The target was a DUF4259 domain-containing protein from Bacteroidota, possibly a single domain of it.

Target sequence: MGTWSYKALDSDNGLDVIDFIEEYVSSKYPTLESIELNLWDLIVAMKEGDLLGESFEYVDFLFDNSAIALAELYFMFMDHGVIDYESDDDNLNLKKRIKSLTVNSDALEFMLHCLTDIKEGKPDMDGEEREILEIWEDSPEWKEHLNSLIVRLNNEIAKKSNS

Starting nanobody, numbered sequentially along the chain: QVQLVESGGGLVQPGGSLRLSCAASGFRFKPRRFNWYRQVPGQGLEWVTSIGFFGNAKYADSVKGRFTVSRDNPKSTVSLQMNSLKPEDTGVYYCMARLGRSRRNEHWGQGTQVTVSS

Predicted structure:
Amino acid sequence: MGTWSYKALDSDNGLDVIDFIEEYVSSKYPTLESIELNLWDLIVAMKEGDLLGESFEYVDFLFDNSAIALAELYFMFMDHGVIDYESDDDNLNLKKRIKSLTVNSDALEFMLHCLTDIKEGKPDMDGEEREILEIWEDSPEWKEHLNSLIVRLNNEIAKKSNS
Amino acid sequence: QVQLVESGGGLVQPGGSLRLSCAASGFRFKPRRFNWYRQVPGQGLEWVTSIGFFGNAKYADSVKGRFTVSRDNPKSTVSLQMNSLKPEDTGVYYCMARLGRSRRNEHWGQGTQVTVSS
Repeated sequence: MGTWSYKALDSDNGLDVIDFIEEYVSSKYPTLESIELNLWDLIVAMKEGDLLGESFEYVDFLFDNSAIALAELYFMFMDHGVIDYESDDDNLNLKKRIKSLTVNSDALEFMLHCLTDIKEGKPDMDGEEREILEIWEDSPEWKEHLNSLIVRLNNEIAKKSNS
Repeated sequence: QVQLVESGGGLVQPGGSLRLSCAASGFRFKPRRFNWYRQVPGQGLEWVTSIGFFGNAKYADSVKGRFTVSRDNPKSTVSLQMNSLKPEDTGVYYCMARLGRSRRNEHWGQGTQVTVSS
């Protein structure tokens, strides 16, 4: 049984996102009680931590990979009910601590906007081709993965509009 | 080019203090976790402390209460305040940042010597 090697989470920068979330959770929720993670609050924290650029405007590879990783984590939770990352330090154990994930339209629309800009090949912060496209443009599996995330995000937004 | 440059080492009496600095360049500083390690004579490389994205610190048991790690994001520096120094704190102190999980993505400074001796 194979695993995806083109996932943003299966990268050096994707694991930086996980390390960031672990610290965010341990800092914001210092008790070991199970928590509800607010996705928009996490997005704002990632911006303040410069993983999603200052003011969401410093769009580079780190920004793009972080945005894709965030969408991957959202659907990991939707599909499996967990953020499947463990740690020997109980404060950092996302699988044990995150039992609920709250998402609003701002968070869904932000992720959709970021991933759509990547798919459409919109320029980076310097007006150049996005580095993530230079790396992955020849990978059909990566393109299918990106498209799948975009379709799923659109479906989630439609669900919120109809409920 | 990724660079980490340690400074502030020296010779100090037992019970004294030193402040080490790590100047970082060639990568985005703010979204990174930083570590201090030390090479103690006759022993392996030993983790000393880490400082995370929000400035939260973790310490080895041997240095808790005596050492304080901090970061200055605008200046792209990490500092290690070492108080109540003991002869067993003698060693070469290294700043390290991991820019990914692979060991080839571990970036190390050249180290700074700390000597605690009468």

Nothing was tested in the laboratory; all structures and effects on binding are computational predictions.

## Round 1: N56D

The CDR2 edit N56D improved predicted binding and gave the first new baseline. The starting nanobody could not be placed reliably on the target, whereas this variant could. Binder D56 itself formed no lasting interaction with the target, so direct contacts did not explain the gain.

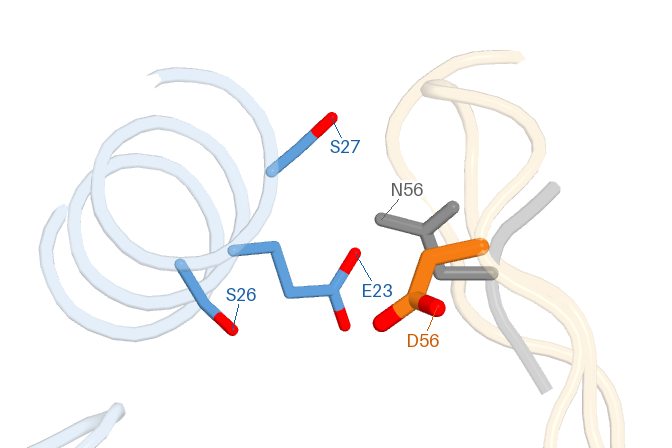
N56D near target E23, S26 and S27, with the old side chain in gray, the new one in orange and target residues in blue. The close-ups each come from a single predicted structure, whose polar contacts are dashed; the text follows the consensus of the predictions, so the two can differ.

## Round 2: R28Y/D56Q/R104Y

R28Y/D56Q/R104Y ranked far lower than the baseline, and its binding mode was uncertain. In CDR1, binder R28 had formed salt bridges with target D50 and D60, hydrogen-bonded to the D50 backbone and rested against Y58 and L62. Tyrosine cannot supply that charge pairing, a plausible cost, although the variant also gave up its own D56 and the peripheral R104.

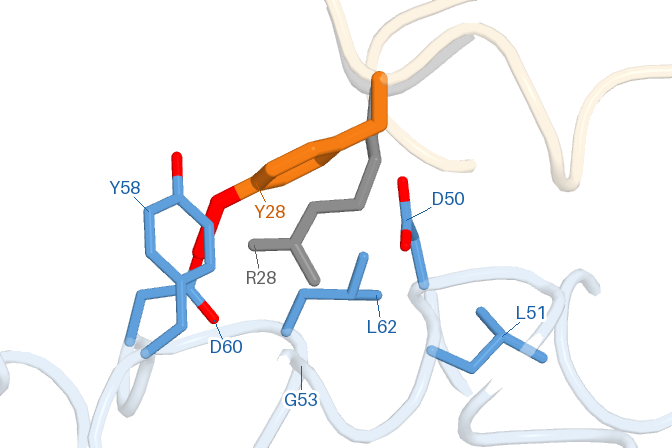
R28Y beside target D50, Y58, D60 and L62.

## Round 3: R28D/R101F/R104Q

Predicted affinity decreased sharply with R28D/R101F/R104Q, and no reliable complex emerged. Binder D28 would bring a negative charge toward target D50 and D60. In CDR3, phenylalanine could not reproduce the salt bridges from R101 to target D19 and E22. Either change could have been damaging.

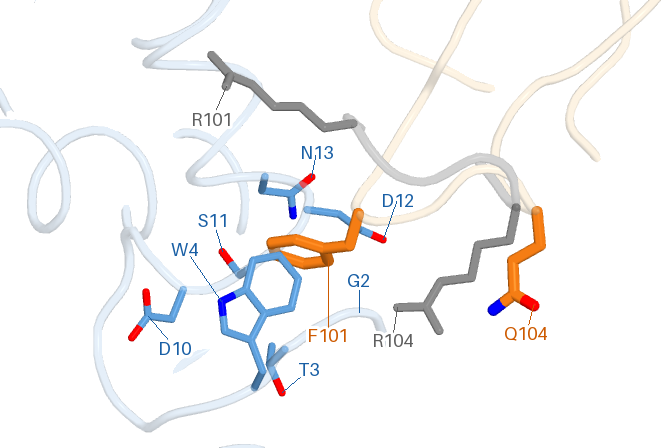
R101F and R104Q, overlaid on the earlier design's pose, near target G2, W4, D12 and N13.

## Round 4: R101L

On its own, R101L was computed to be strongly unfavorable, leaving the nanobody's placement unresolved. Leucine might have preserved the arginine's contact with target L15, but not its pairing with D19 and E22. The result suggested that a hydrophobic side chain was insufficient here and that the positive charge mattered.

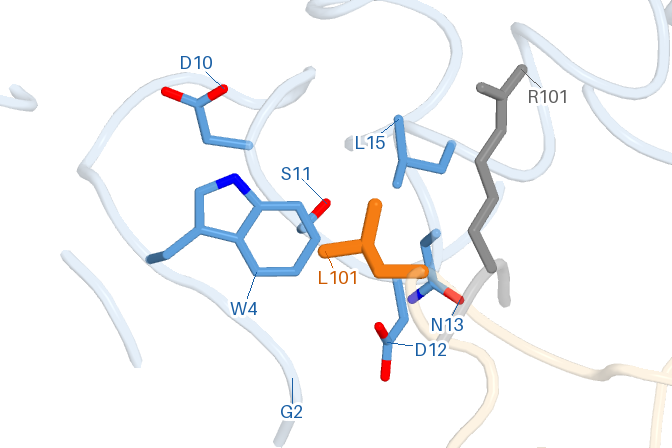
R101L, overlaid on the earlier design's pose, near target D12, N13 and L15.

## Round 5: R33V/L99K/G100R

R33V/L99K/G100R reduced predicted binding and yielded no trustworthy pose. Valine removed the salt bridge between binder R33 and target E23. Binder L99 and G100 had only grazed target D12 and D16, and placing basic residues near those acids did not rescue the combination.

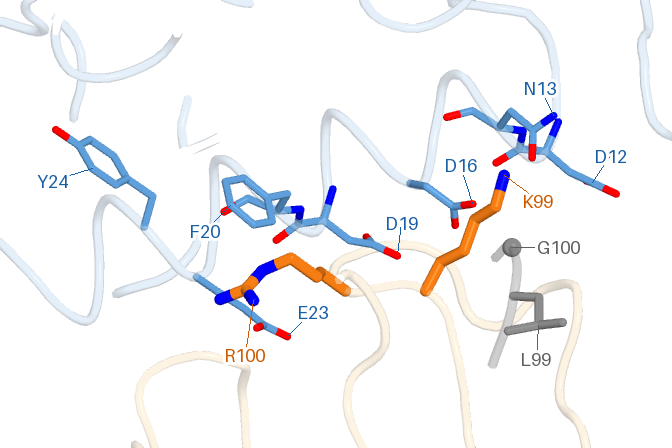
G100R and L99K, overlaid on the earlier design's pose, near target D12, D16 and D19.

## Round 6: R28G/K30Q/L99V

A large decrease in predicted affinity followed R28G/K30Q/L99V, and the complex was again poorly defined. Glycine removed the side chain through which binder R28 had reached target D50 and D60. Binder K30 had hydrogen-bonded to the backbone of target E48 and lain along G49 and D50. Losing both positive charges beside this acidic patch probably mattered more than shortening the marginal L99.

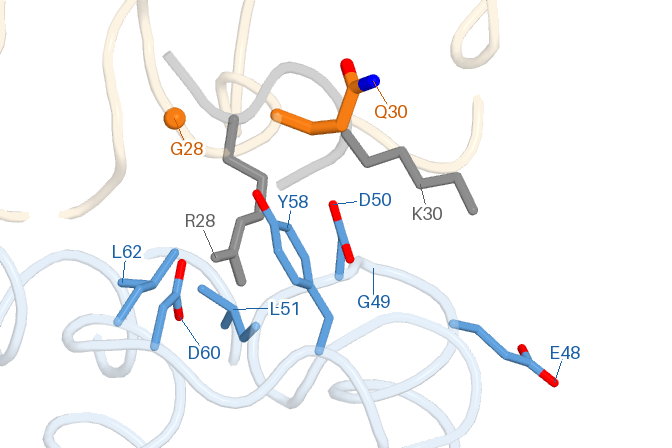
R28G and K30Q, overlaid on the earlier design's pose, near target E48, D50 and D60.

## Round 7: R28W/F54I/R104T

The variant R28W/F54I/R104T ranked much lower and could not be docked with confidence. Besides sacrificing the R28 salt bridges, it replaced binder F54, a CDR2 residue whose ring had covered target F20, E23, Y24, S27 and A45. Isoleucine offers a smaller, branched surface that may have suited this aromatic patch less well, but its effect was not isolated.

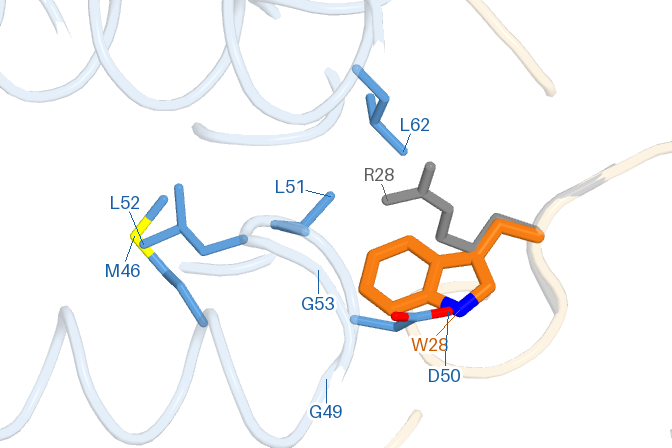
R28W, overlaid on the earlier design's pose, near target D50, L51 and L62.

## Round 8: K58N/G100K/R101L

With K58N/G100K/R101L, predicted binding was greatly reduced and the pose was uncertain. Binder K58 had made only glancing contact with target D89. The result resembled that of R101L alone, suggesting that a lysine next door could not substitute for the arginine that reached target D19 and E22.

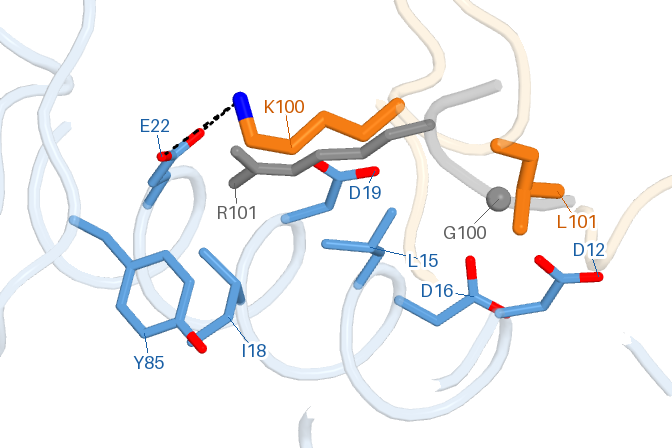
R101L and G100K near target D12, L15, D16, D19 and E22.

## Round 9: G100D

G100D was computed to be unfavorable, and no dependable binding mode was found. Binder G100 had sat at the edge of target D12 and D16. Repulsion from those acids was possible, but basic residues here had also appeared in lower-ranked variants, so the loop may simply have needed glycine's small size or flexibility.

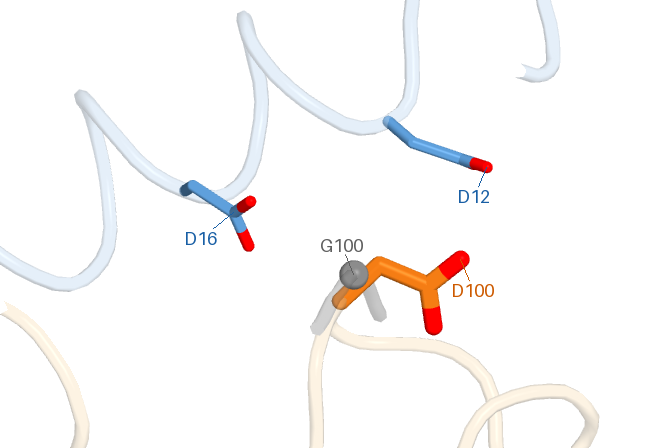
G100D beside target D12 and D16.

## Round 10: F29R/R98D/N105D

Predicted affinity increased markedly with F29R/R98D/N105D, which became the baseline. Binder F29 had made no consistent contact, whereas R29 formed a salt bridge with target D60, hydrogen-bonded to the D50 backbone and lay against D50 and L62. Arginine suits such a site, having a partly nonpolar stem and a charged tip.

The nanobody moved on the target, and its R28 relinquished D50. Binder K30 gained a backbone hydrogen bond to target D50, R32 a salt bridge to E23, and R101 a contact with D12. Neither new aspartate engaged the target, and the hydrogen bond from binder N105 to D12 was lost. R29 offered the most visible explanation, although the edits were not separated.

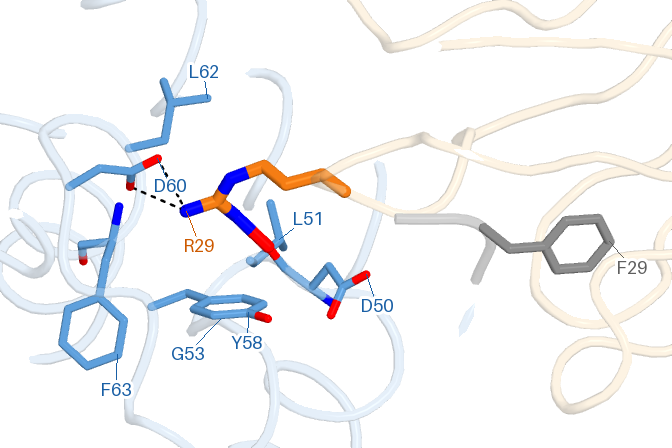
F29R, with the old binder overlaid on the new pose, near target D50, D60 and L62.

## Round 11: F53D

The single edit F53D ranked far lower, and the nanobody lost its well-defined placement. The ring of binder F53 had rested on target F20, E48 and G49. Aspartate removed that nonpolar surface and would have brought a negative charge close to E48, both likely penalties.

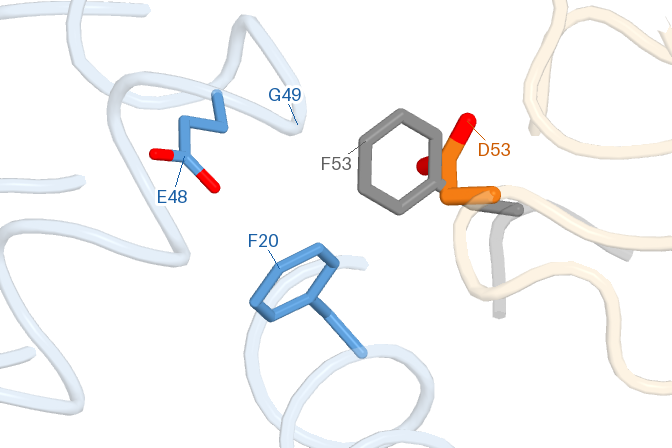
F53D beside target F20, E48 and G49.

## Round 12: R28N/R29Y/F54N

R28N/R29Y/F54N lowered predicted affinity and altered the binding geometry. Binder Y29 touched target D50 and Y58, but offered D60 a hydrogen bond in place of a salt bridge. Binder N54 retained contact with target F20, E23 and Y24 and made a backbone hydrogen bond to S27, while N28 lost the arginine's contact with M125. Polar substitutes thus preserved much of the footprint, apparently without matching the charge or ring they replaced.

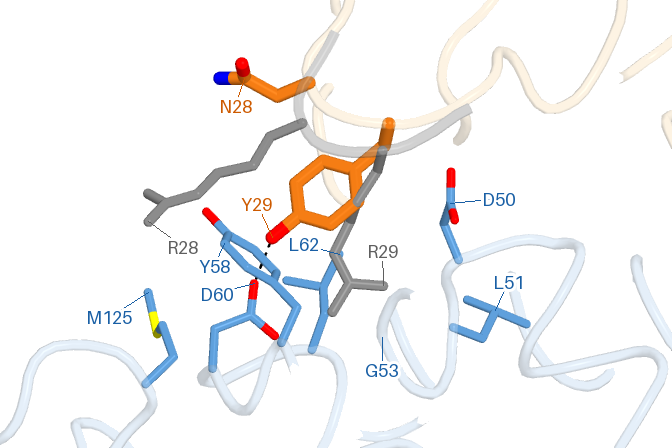
R29Y and R28N near target D50, Y58, D60 and M125.

## Round 13: K58E/L99F/R103G

K58E/L99F/R103G was computed to be strongly favorable and was carried forward as the baseline. None of the new residues contacted the target persistently. Binder S102 took over the contact with target L62 previously made by R103, and binder K30 lost some packing against D50. Glycine may have let CDR3 settle more comfortably, but these modest changes did not account for the size of the gain or reveal which edit produced it.

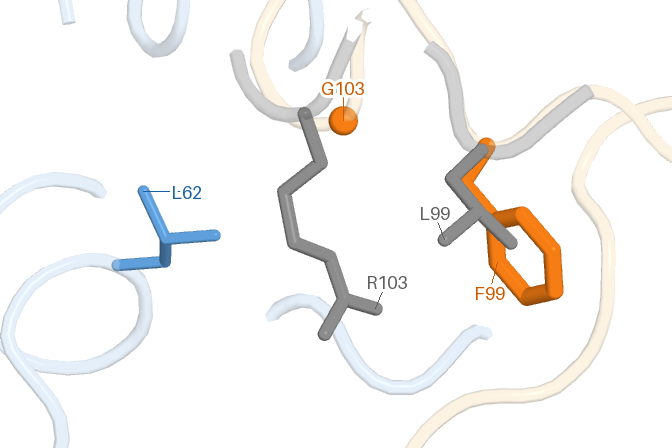
R103G and L99F, shown with target L62.

## Round 14: R29K/S102R/R104K

Predicted binding was reduced by R29K/S102R/R104K. Binder K29 kept the salt bridge to target D60 and touched F63 in place of L62. In CDR3, S102 had hydrogen-bonded to target D16 and the N13 backbone, whereas R102 only skimmed D12, L15 and D16. Binder K104 also failed to maintain the arginine's salt bridge to D12. Added positive charge seemed a poor substitute for well-placed interactions.

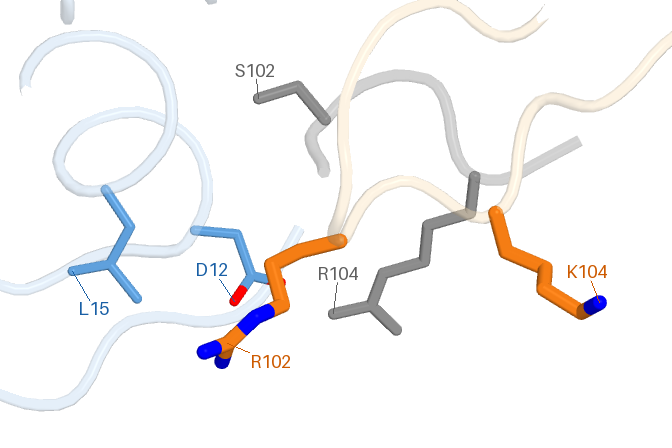
S102R and R104K, with the old binder overlaid on the new pose, near target D12 and L15.

## Round 15: S102L

S102L ranked lower than the baseline. Leucine spread across target M1, D12, N13, D16 and L62 and kept the backbone hydrogen bond to D16, but the other hydrogen bonds of serine disappeared, as did the salt bridge from binder R104 to D12. A small hydroxyl group appeared more valuable in this polar site than broader nonpolar contact.

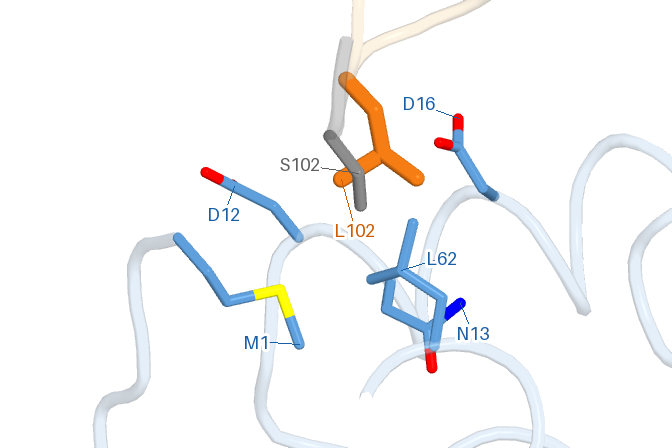
S102L among target M1, D12, N13, D16 and L62.

## Round 16: G100Y

G100Y caused a steep decrease in predicted affinity. Where glycine had scarcely reached target D16, tyrosine pressed against D16, F20 and L51. However, binder R32 lost its hydrogen bond to the D16 backbone and its contact with F20, and S102 lost contact with L62. The ring probably crowded out its neighbors, consistent with a need for glycine here.

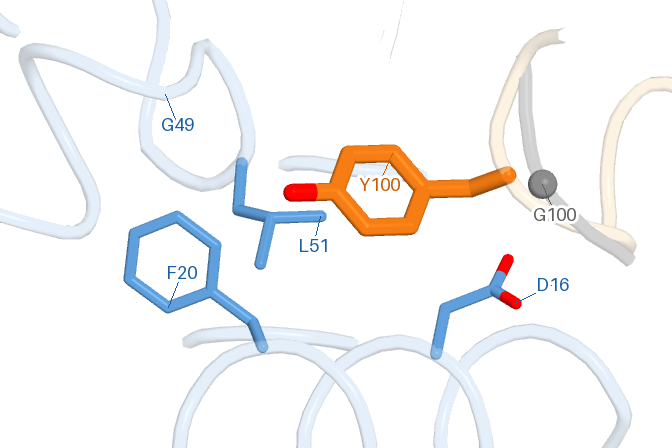
G100Y beside target D16, F20, G49 and L51.

## Round 17: R29I/F53Y/S102R

The combination R29I/F53Y/S102R was computed to be highly unfavorable. The nanobody repositioned, with I29 against target D16, L51 and L62 and R28 taking over the D60 salt bridge. Binder Y53 lacked the phenylalanine's contact with target E48. R102 paired with target D16, but serine's hydrogen bonds were gone, binder R32 and R101 lost their hydrogen bonds to D16, and R101 left D12. The new pairings apparently could not offset this disruption.

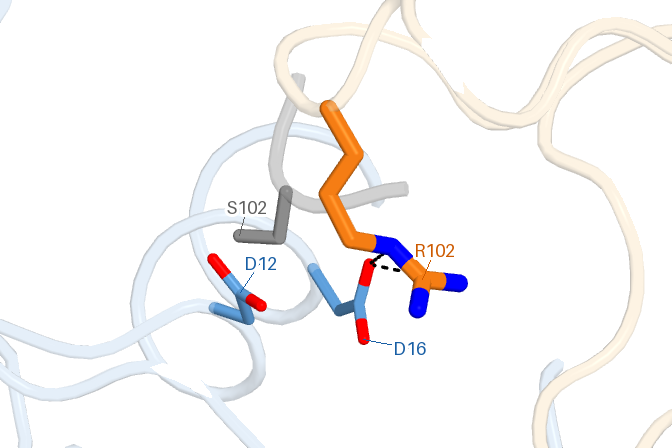
S102R, with the old binder overlaid on the new pose, near target D12 and D16.

## Round 18: R28H/F53L/S102G

R28H/F53L/S102G greatly reduced predicted binding. Binder H28 exchanged a faint contact with target D50 for one with Y58, and L53 reached target F20 and G49 but not E48. Binder G102 retained only the backbone hydrogen bond to target D16, and the salt bridge from R104 to D12 was lost again. Both smaller side chains gave up interactions, and either may have contributed.

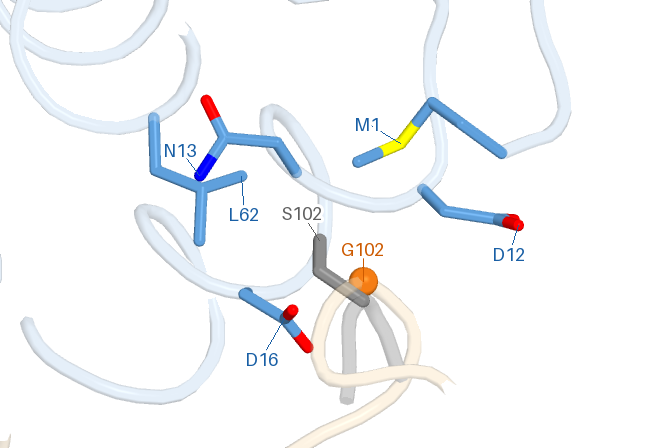
S102G among target M1, D12, N13, D16 and L62.

## What the target favored

The best design was the round 13 baseline, F29R/N56D/K58E/R98D/L99F/R103G/N105D. It ranked far higher than the starting nanobody and had a confidently predicted interface.

Final sequence: QVQLVESGGGLVQPGGSLRLSCAASGFRRKPRRFNWYRQVPGQGLEWVTSIGFFGDAEYADSVKGRFTVSRDNPKSTVSLQMNSLKPEDTGVYYCMADFGRSGRDEHWGQGTQVTVSS

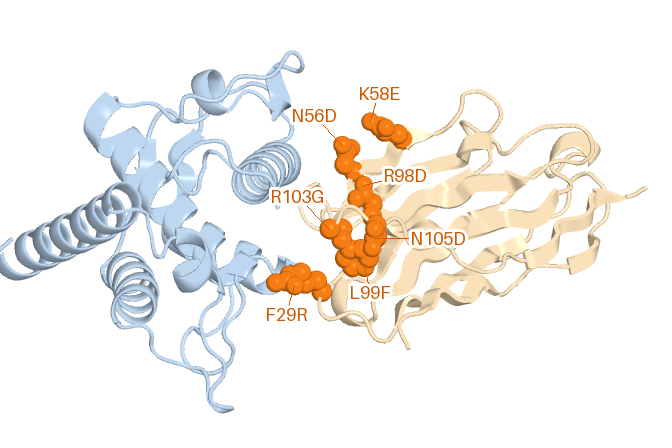
The final complex, with the target in pale blue, the binder in pale orange and side chains that differ from the start as orange spheres.

The predictions favored basic side chains placed precisely against the target's acids. In CDR1, binder R29 paired with target D60, K30 with D50, and both R32 and R33 with E23. In CDR3, R101 paired with target D19 and R104 with D12. Overall positive charge was not the requirement, since every improving round made the nanobody more negative, with the new acids at positions that did not contact the target.

Alongside these charges, the predictions favored phenylalanine at binder positions 53 and 54 to cover the target surface around F20, glycine at 100 to leave room for its neighbors, and serine at 102 to hydrogen-bond with target N13 and D16. Single edits gave the clearest support for F53, G100, R101 and S102; the other preferences rested on contacts and combined edits. The changes to avoid were an acid at 53, an acid or bulky ring at 100, and hydrophobic replacements at 101 or 102, even when the new side chain touched more of the target.